Researcher: What surface of the target does the binder cover?

Modeller: A patch of strands and neighbouring loops, including the C-terminal stretch, on a peptidase inhibitor family I36 protein from Varibaculum. Nothing here is measured; all structures and effects are predictions.

Researcher: The target sequence is: MSTFKRLSGALAATAMLISGIVCAPAAQAAPSCSSGYVCMWNGINGTGTKFKYSSSANHTHQIHSVYFNYRKMGTKFTTERNGRGHRITSYTPSQRGFRNWDRINWKACRSHQDFKI

The starting nanobody is: QVQLVESGGGLVQAGGSLRLSCGASGTTSSIDLTGWYRQASGKQRELVASIWSDGGTNYADSVKGRFTISRDNAKNTVYLQMNSLKPEDTAVYYCKAFVGGRTILESYWGQGTQVTVSS

Modelled complex:
């Protein structure tokens, strides 16, 4: 009786129907961020809540990943409000793109402060 | 308020070295970032290298491995050591200091120093 493999395979293939729901894996979209913005997420790989900024701001959320997409500005990320405290990291337009932050920094940021290049 | 004075420019043969100095005066404890920029005749001013008060550095790709930015906090001076100079490094070199501000860092320019690299 070789149908168990096919039935298991059919249940795996049609097992997306166990609850009457067909679930195809959704293609994971690459993290995106509009030109002139810096985008931040409270999850790695651009997961969780997205926070989008076009100017300096104070933060209460965590930052696990960042897409830096400013064109004419750099920014620094700091441990205190209003660009004060210790500098965690910084970006300039030559460093545009997506990256994850090291876990040690996930709860550290309280602001970013922009500067013209 | 911050005032910047560049020095150390001059004429040098290709392959030679120069060290530029950017001396700062005024409220220098407020300086967060200092950058060296250059402007060749007929071109836009470009960032060459920068250094944060905590020592973090950045370089333009065209100068990596040849130029080194450093700072001496006791002298309130930022240096640009330029080695293996090429004719295309010929430009006026400016330093720019970034200080605290309300929403963005405020900035101040020096007057510039000419670097000319002859073949």
């Amino acid at each position: 009786m070789s149908t168990f493999k096919r039935l298991s395979g059919a249940l795996a293939a049609t097992a997306m129907l166990i609850s009457g729901i067909v679930c195809a894996p959704a293609a994971q979209a690459a993290p995106s961020c509009s030109s002139g913005y810096v985008c931040m997420w409270n999850g790695i790989n651009g997961t969780g809540t997205k926070f989008k900024y076009s100017s300096s701001a104070n933060h209460t959320h965590q930052i696990h990943s960042v897409y830096f997409n400013y064109r004419k500005m750099g920014t620094k990320f700091t441990t205190e409000r209003n660009g004060r405290g210790h500098r965690i990291t910084s970006y300039t337009p030559s460093q545009r793109g997506f990256r994850n932050w090291d876990r040690i920094n996930w709860k550290a940021c309280r602001s970013h402060q922009d500067f013209k290049i | 308020q911050v005032q910047l004075v560049e020095s150390g420019g001059g004429l040098v043969q290709a392959g030679g070295s120069l060290r530029l100095s950017c001396g700062a005066s005024g409220t220098t404890s407020s300086i967060d970032l200092t950058g060296w920029y250059r402007q060749a005749s007929g071109k836009q001013r470009e960032l060459v290298a920068s250094i944060w008060s905590d020592g973090g550095t950045n370089y333009a790709d065209s100068v990596k491995g040849r130029f080194t930015i450093s700072r001496d906090n006791a002298k309130n001076t930022v240096y640009l050591q330029m080695n293996s100079l090429k004719p295309e490094d010929t430009a006026v070199y400016y330093c720019k200091a970034f200080v605290g501000g309300r929403t963005i860092l405020e900035s101040y320019w020096g007057q510039g120093t000419q670097v000319t690299v002859s073949s």

How do they meet?

Modeller: In CDR1, D32 forms a salt bridge with target K76, and L33 rests against target F115. In CDR2, W52 lies across target K76, R87, S90 and F115, while D54 pairs with target R87. CDR3 follows the target strand from Q113 to K116.

Researcher: What do S30R, W52F, G56F and G100D do?

Modeller: Predicted binding is greatly reduced, with no reliable pose. Phenylalanine is smaller than W52 and cannot make its hydrogen bond to target S90. That may matter, though the other replacements, at positions with little or no contact, could contribute.

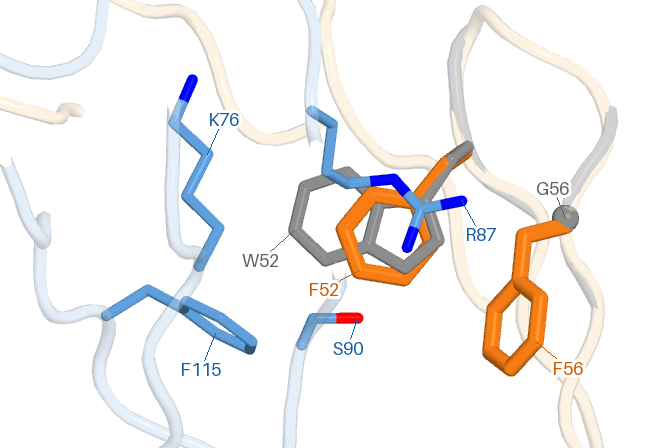
W52F and G56F overlaid on the earlier pose, with old side chains gray, new ones orange, and target K76, R87, S90 and F115 blue. Dashes in these pictures mark polar contacts in a single prediction; the discussion ignores those that don't recur across predictions.

Researcher: And I104F with L105D, in CDR3?

Modeller: They sharply reduce predicted binding and leave the pose uncertain. I104 normally touches target D114, and L105 lies against target Q113 and F115. Aspartate probably suits that aromatic neighbour poorly.

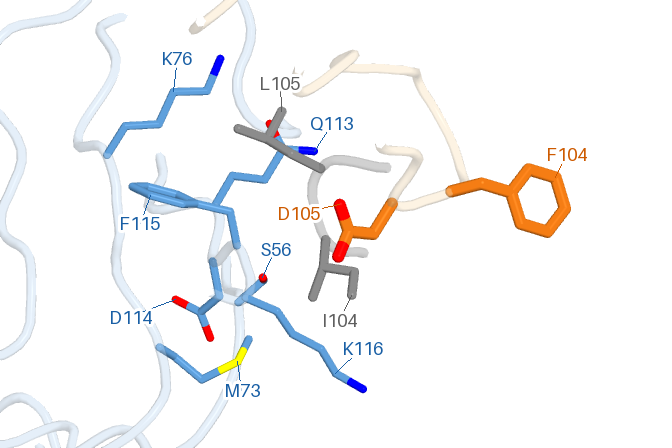
I104F and L105D overlaid on the earlier pose, near target Q113, D114 and F115.

Researcher: What about D32Y and F98V?

Modeller: Predicted binding is much reduced, without a dependable placement. Tyrosine removes the charge that pairs with target K76, and valine offers target F115 less surface. Either loss could be responsible.

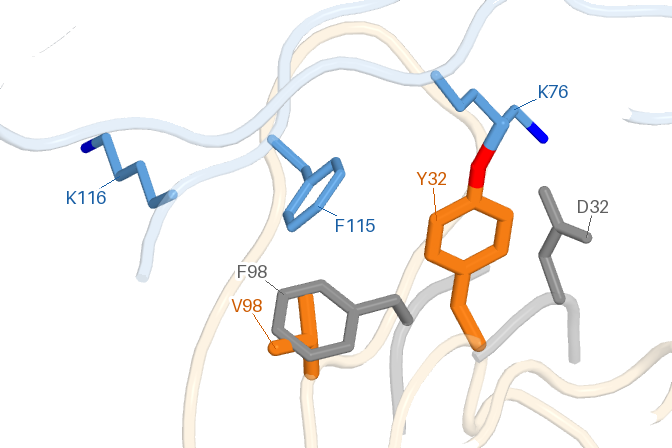
D32Y and F98V beside target K76, F115 and K116.

Researcher: How do K96S, G101P and I104V fare?

Modeller: Predicted binding is strongly reduced, and the pose is unclear. Serine is probably too short for K96's hydrogen bond to the target K116 backbone. Proline restricts the backbone where G101 bonds to target Q113, and valine shortens the side chain against target D114.

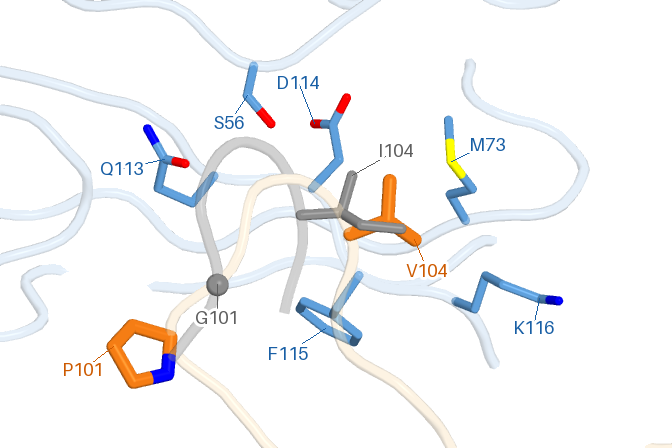
I104V and G101P near target Q113 and D114.

Researcher: What happens with F98W, V99A and G100R?

Modeller: Predicted binding is improved, and this becomes the working design. W98 keeps the contact with target F115 and adds a hydrogen bond to the target K116 backbone, which phenylalanine's ring cannot donate. That is a plausible cause, though not isolated. Position 99 still has no steady contact, and R100 brings its charge near target R84, which should be repulsive.

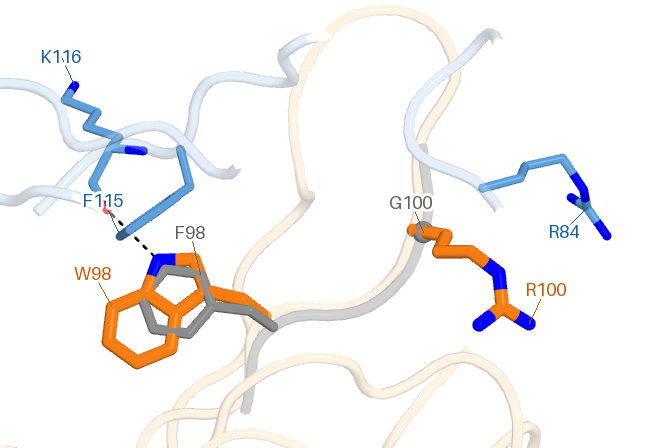
F98W and G100R with target R84, F115 and K116.

Researcher: And D32N, L33I and R102K?

Modeller: Predicted binding is greatly reduced, with no trustworthy pose. Neutral asparagine cannot keep the salt bridge to target K76, and isoleucine's different branching may fit target F115 less well. R102 only grazes target Q113, so its replacement seems a less likely cause.

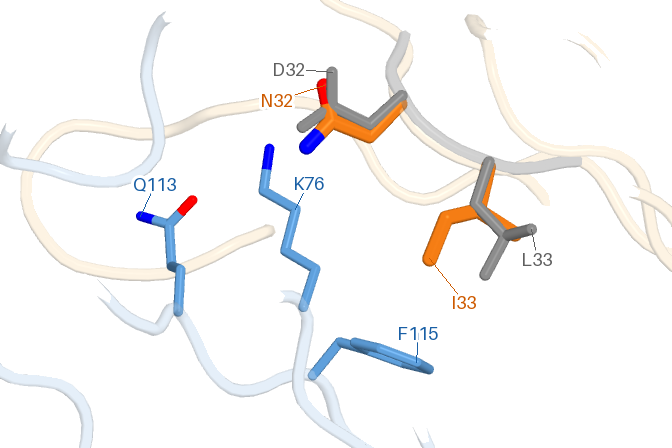
D32N and L33I overlaid on the earlier pose, near target K76 and F115.

Researcher: What do G101A and T103D do?

Modeller: They improve predicted binding, and both are carried forward. Position 101 keeps its backbone hydrogen bond to target Q113, while the backbone at 103 switches from target S56 to Q113. The binder's framework residue Y37 also gains contact with target I117, so the loop may be settling differently.

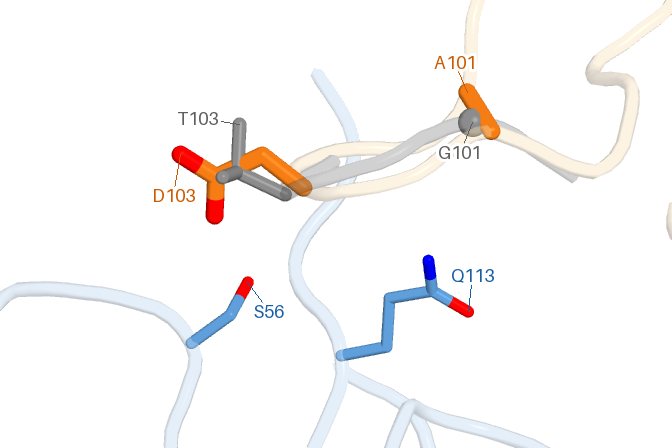
T103D and G101A beside target S56 and Q113.

Researcher: How about W52S, R100M, D103P and I104K?

Modeller: Predicted binding is heavily reduced, and no clear pose emerges. Serine gives up W52's broad ring, and proline may disrupt the backbone bond to target Q113. Lysine puts a charge where I104 now nestles against target M73, D114 and K116.

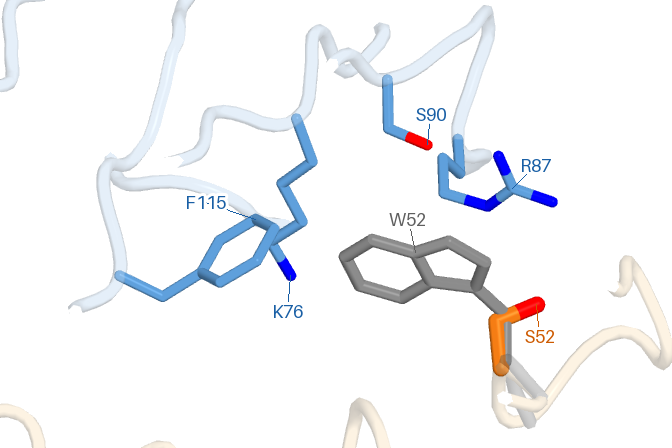
W52S overlaid on the earlier pose, with target K76, R87, S90 and F115.

Researcher: And W52F, K96R, A101G and I104V?

Modeller: This design has far lower predicted binding and no settled placement. The replacements are conservative, but all alter contacting residues. Losing the bond to target S90 may combine with altered reach toward target K116 and less packing at binder position 104.

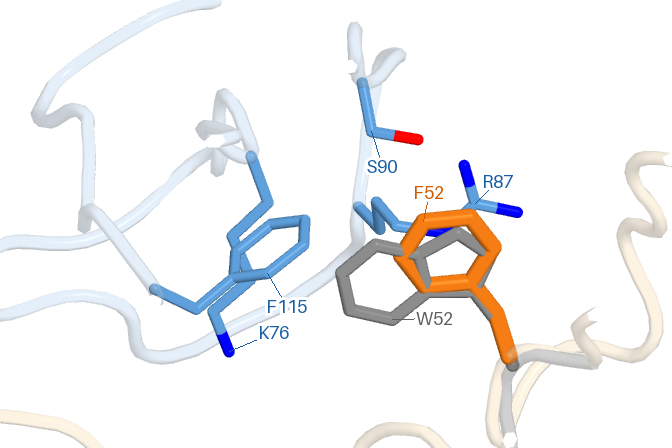
W52F overlaid on the earlier pose, with target K76, R87, S90 and F115.

Researcher: What comes of R100Y, D103N and L105Q?

Modeller: Predicted binding is sharply reduced, leaving the pose in doubt. Any relief from removing the charge near target R84 is apparently outweighed, perhaps because polar glutamine replaces leucine against target F115.

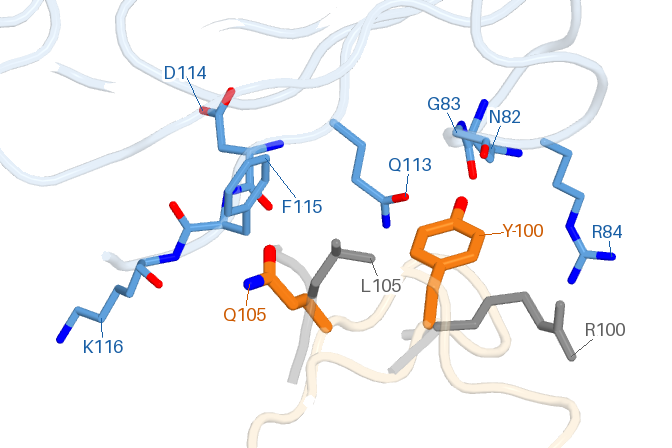
L105Q and R100Y overlaid on the earlier pose, near target R84, Q113 and F115.

Researcher: What about W98F, A101G, D103T and S107G?

Modeller: Predicted binding is greatly reduced. F98 still meets target F115 but lacks the bond to target K116. G101 only brushes target Q113, the backbone at 103 returns to target S56, and position 107 has no steady contact either way. Y37 loses target I117 and I104 loses target M73, although D32 gains packing against target K76. This suggests a generally looser fit around CDR3.

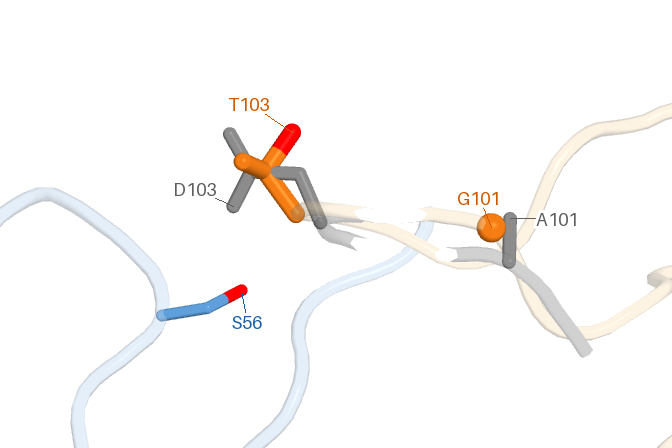
D103T and A101G with target S56.

Researcher: And W52F, G56F, A101G and I104L?

Modeller: They strongly reduce predicted binding, with no reliable placement. The bond from W52 to target S90 is again impossible, F56 may crowd target R87, and leucine changes the shape presented to target M73 and D114.

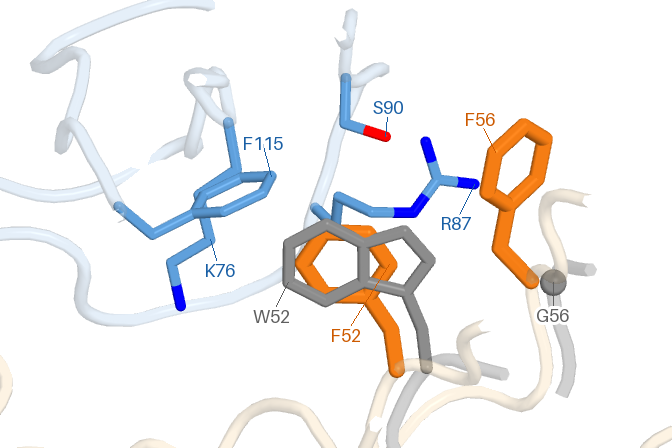
W52F and G56F beside target K76, R87, S90 and F115.

Researcher: How do D103N and L105T fare?

Modeller: Predicted binding is much reduced, and the pose is uncertain. D103 bonds to target Q113 through its backbone, which asparagine could also do. The likelier problem is small, polar threonine covering target F115 poorly.

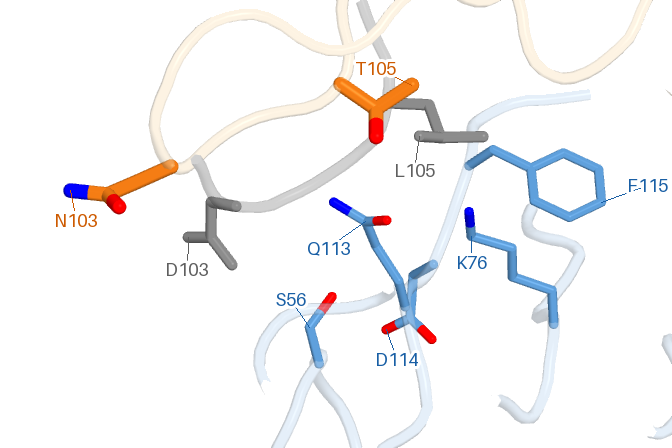
L105T and D103N overlaid on the earlier pose, near target Q113, D114 and F115.

Researcher: What do T28I, W52F, G56F and W98F give?

Modeller: A large reduction in predicted binding, without a convincing pose. T28 has no regular contact, but the two tryptophans supply hydrogen bonds to target S90 and K116. Aromatic character alone may be insufficient, though added bulk at binder position 56 could also hurt.

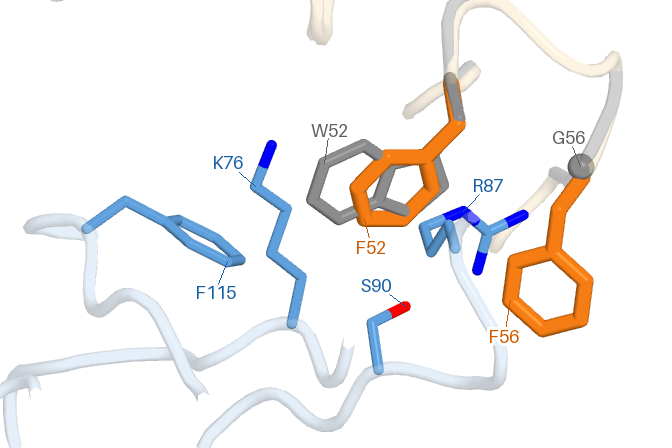
W52F and G56F overlaid on the earlier pose, near target R87, S90 and F115.

Researcher: And D32E, A101G, R102V and D103A?

Modeller: Predicted binding is improved, and all four enter the working design. E32 preserves the salt bridge to target K76, and G101 keeps the backbone bond to target Q113. V102 makes its own backbone bond to that glutamine, which R102 hardly reaches, while the backbone at 103 moves to target S56. Loop geometry may explain the gain, but no single replacement can be credited.

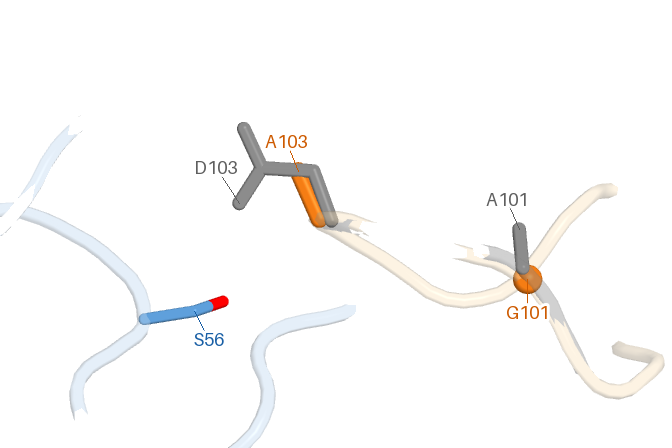
D103A and A101G with target S56.

Researcher: What happens with E32V and S107R?

Modeller: Predicted binding is heavily reduced, with no dependable pose. Valine cannot form a salt bridge with target K76. S107 lightly touches target K116, so arginine there may add repulsion.

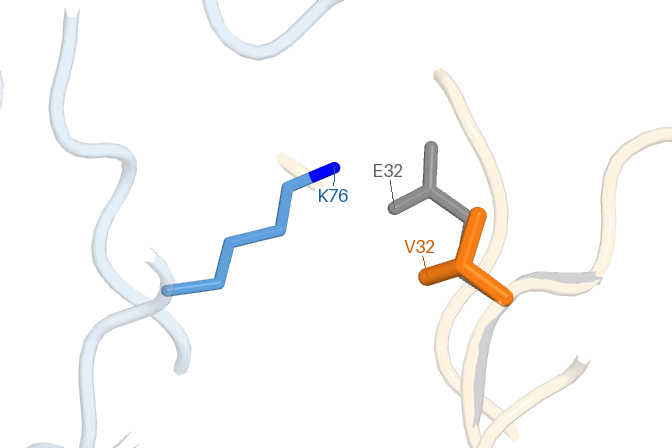
E32V overlaid on the earlier pose, beside target K76.

Researcher: And I104M with L105V?

Modeller: They greatly reduce predicted binding and leave the placement unresolved. Both remain hydrophobic, so shape probably matters. Methionine is more flexible than the isoleucine against target M73 and D114, and valine has less reach toward target Q113 and F115.

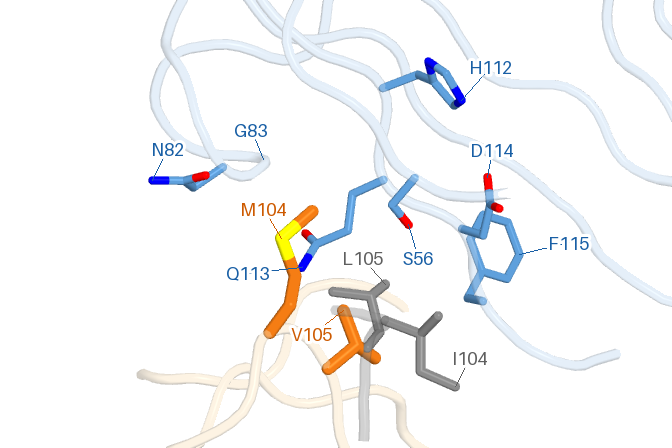
I104M and L105V overlaid on the earlier pose, near target Q113, D114 and F115.

Researcher: Which design is best overall?

Modeller: The one carrying D32E, F98W, V99A, G100R, R102V and T103A relative to the start. Its predicted binding is greatly improved, and its interface is modelled with confidence.

Its sequence is: QVQLVESGGGLVQAGGSLRLSCGASGTTSSIELTGWYRQASGKQRELVASIWSDGGTNYADSVKGRFTISRDNAKNTVYLQMNSLKPEDTAVYYCKAWARGVAILESYWGQGTQVTVSS

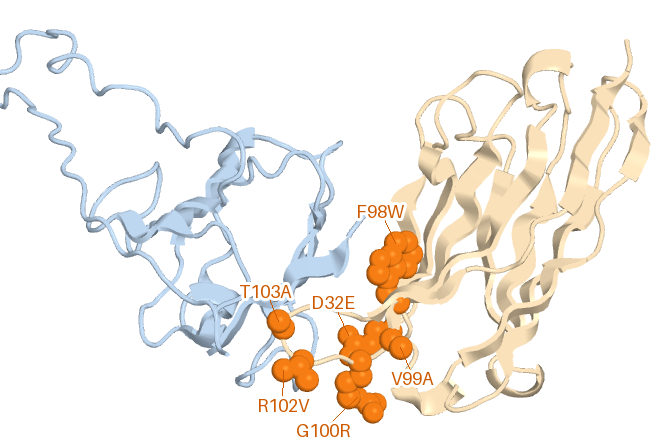
The final complex, with the target pale blue, the binder pale orange, and side chains that differ from the start as orange spheres.

Researcher: What does this target want from a binder?

Modeller: The predictions favor surrounding target F115 with hydrophobic side chains: binder L33, W52, W98 and L105. Both tryptophans also make hydrogen bonds. Beside them, I104 covers target M73 and D114, Y37 meets target I117, and K96 reaches the target K116 backbone. Acids at binder positions 32 and 54 complement target K76 and R87, with either aspartate or glutamate serving at 32. Binder positions 101 to 103 bond through their backbone and accept some variety.

Replacements always come in groups here, so individual lessons are inferences. Still, the predictions disfavor designs that neutralize binder position 32, shrink either tryptophan, put proline at 101 or 103, or replace I104 or L105, even with other hydrophobic residues.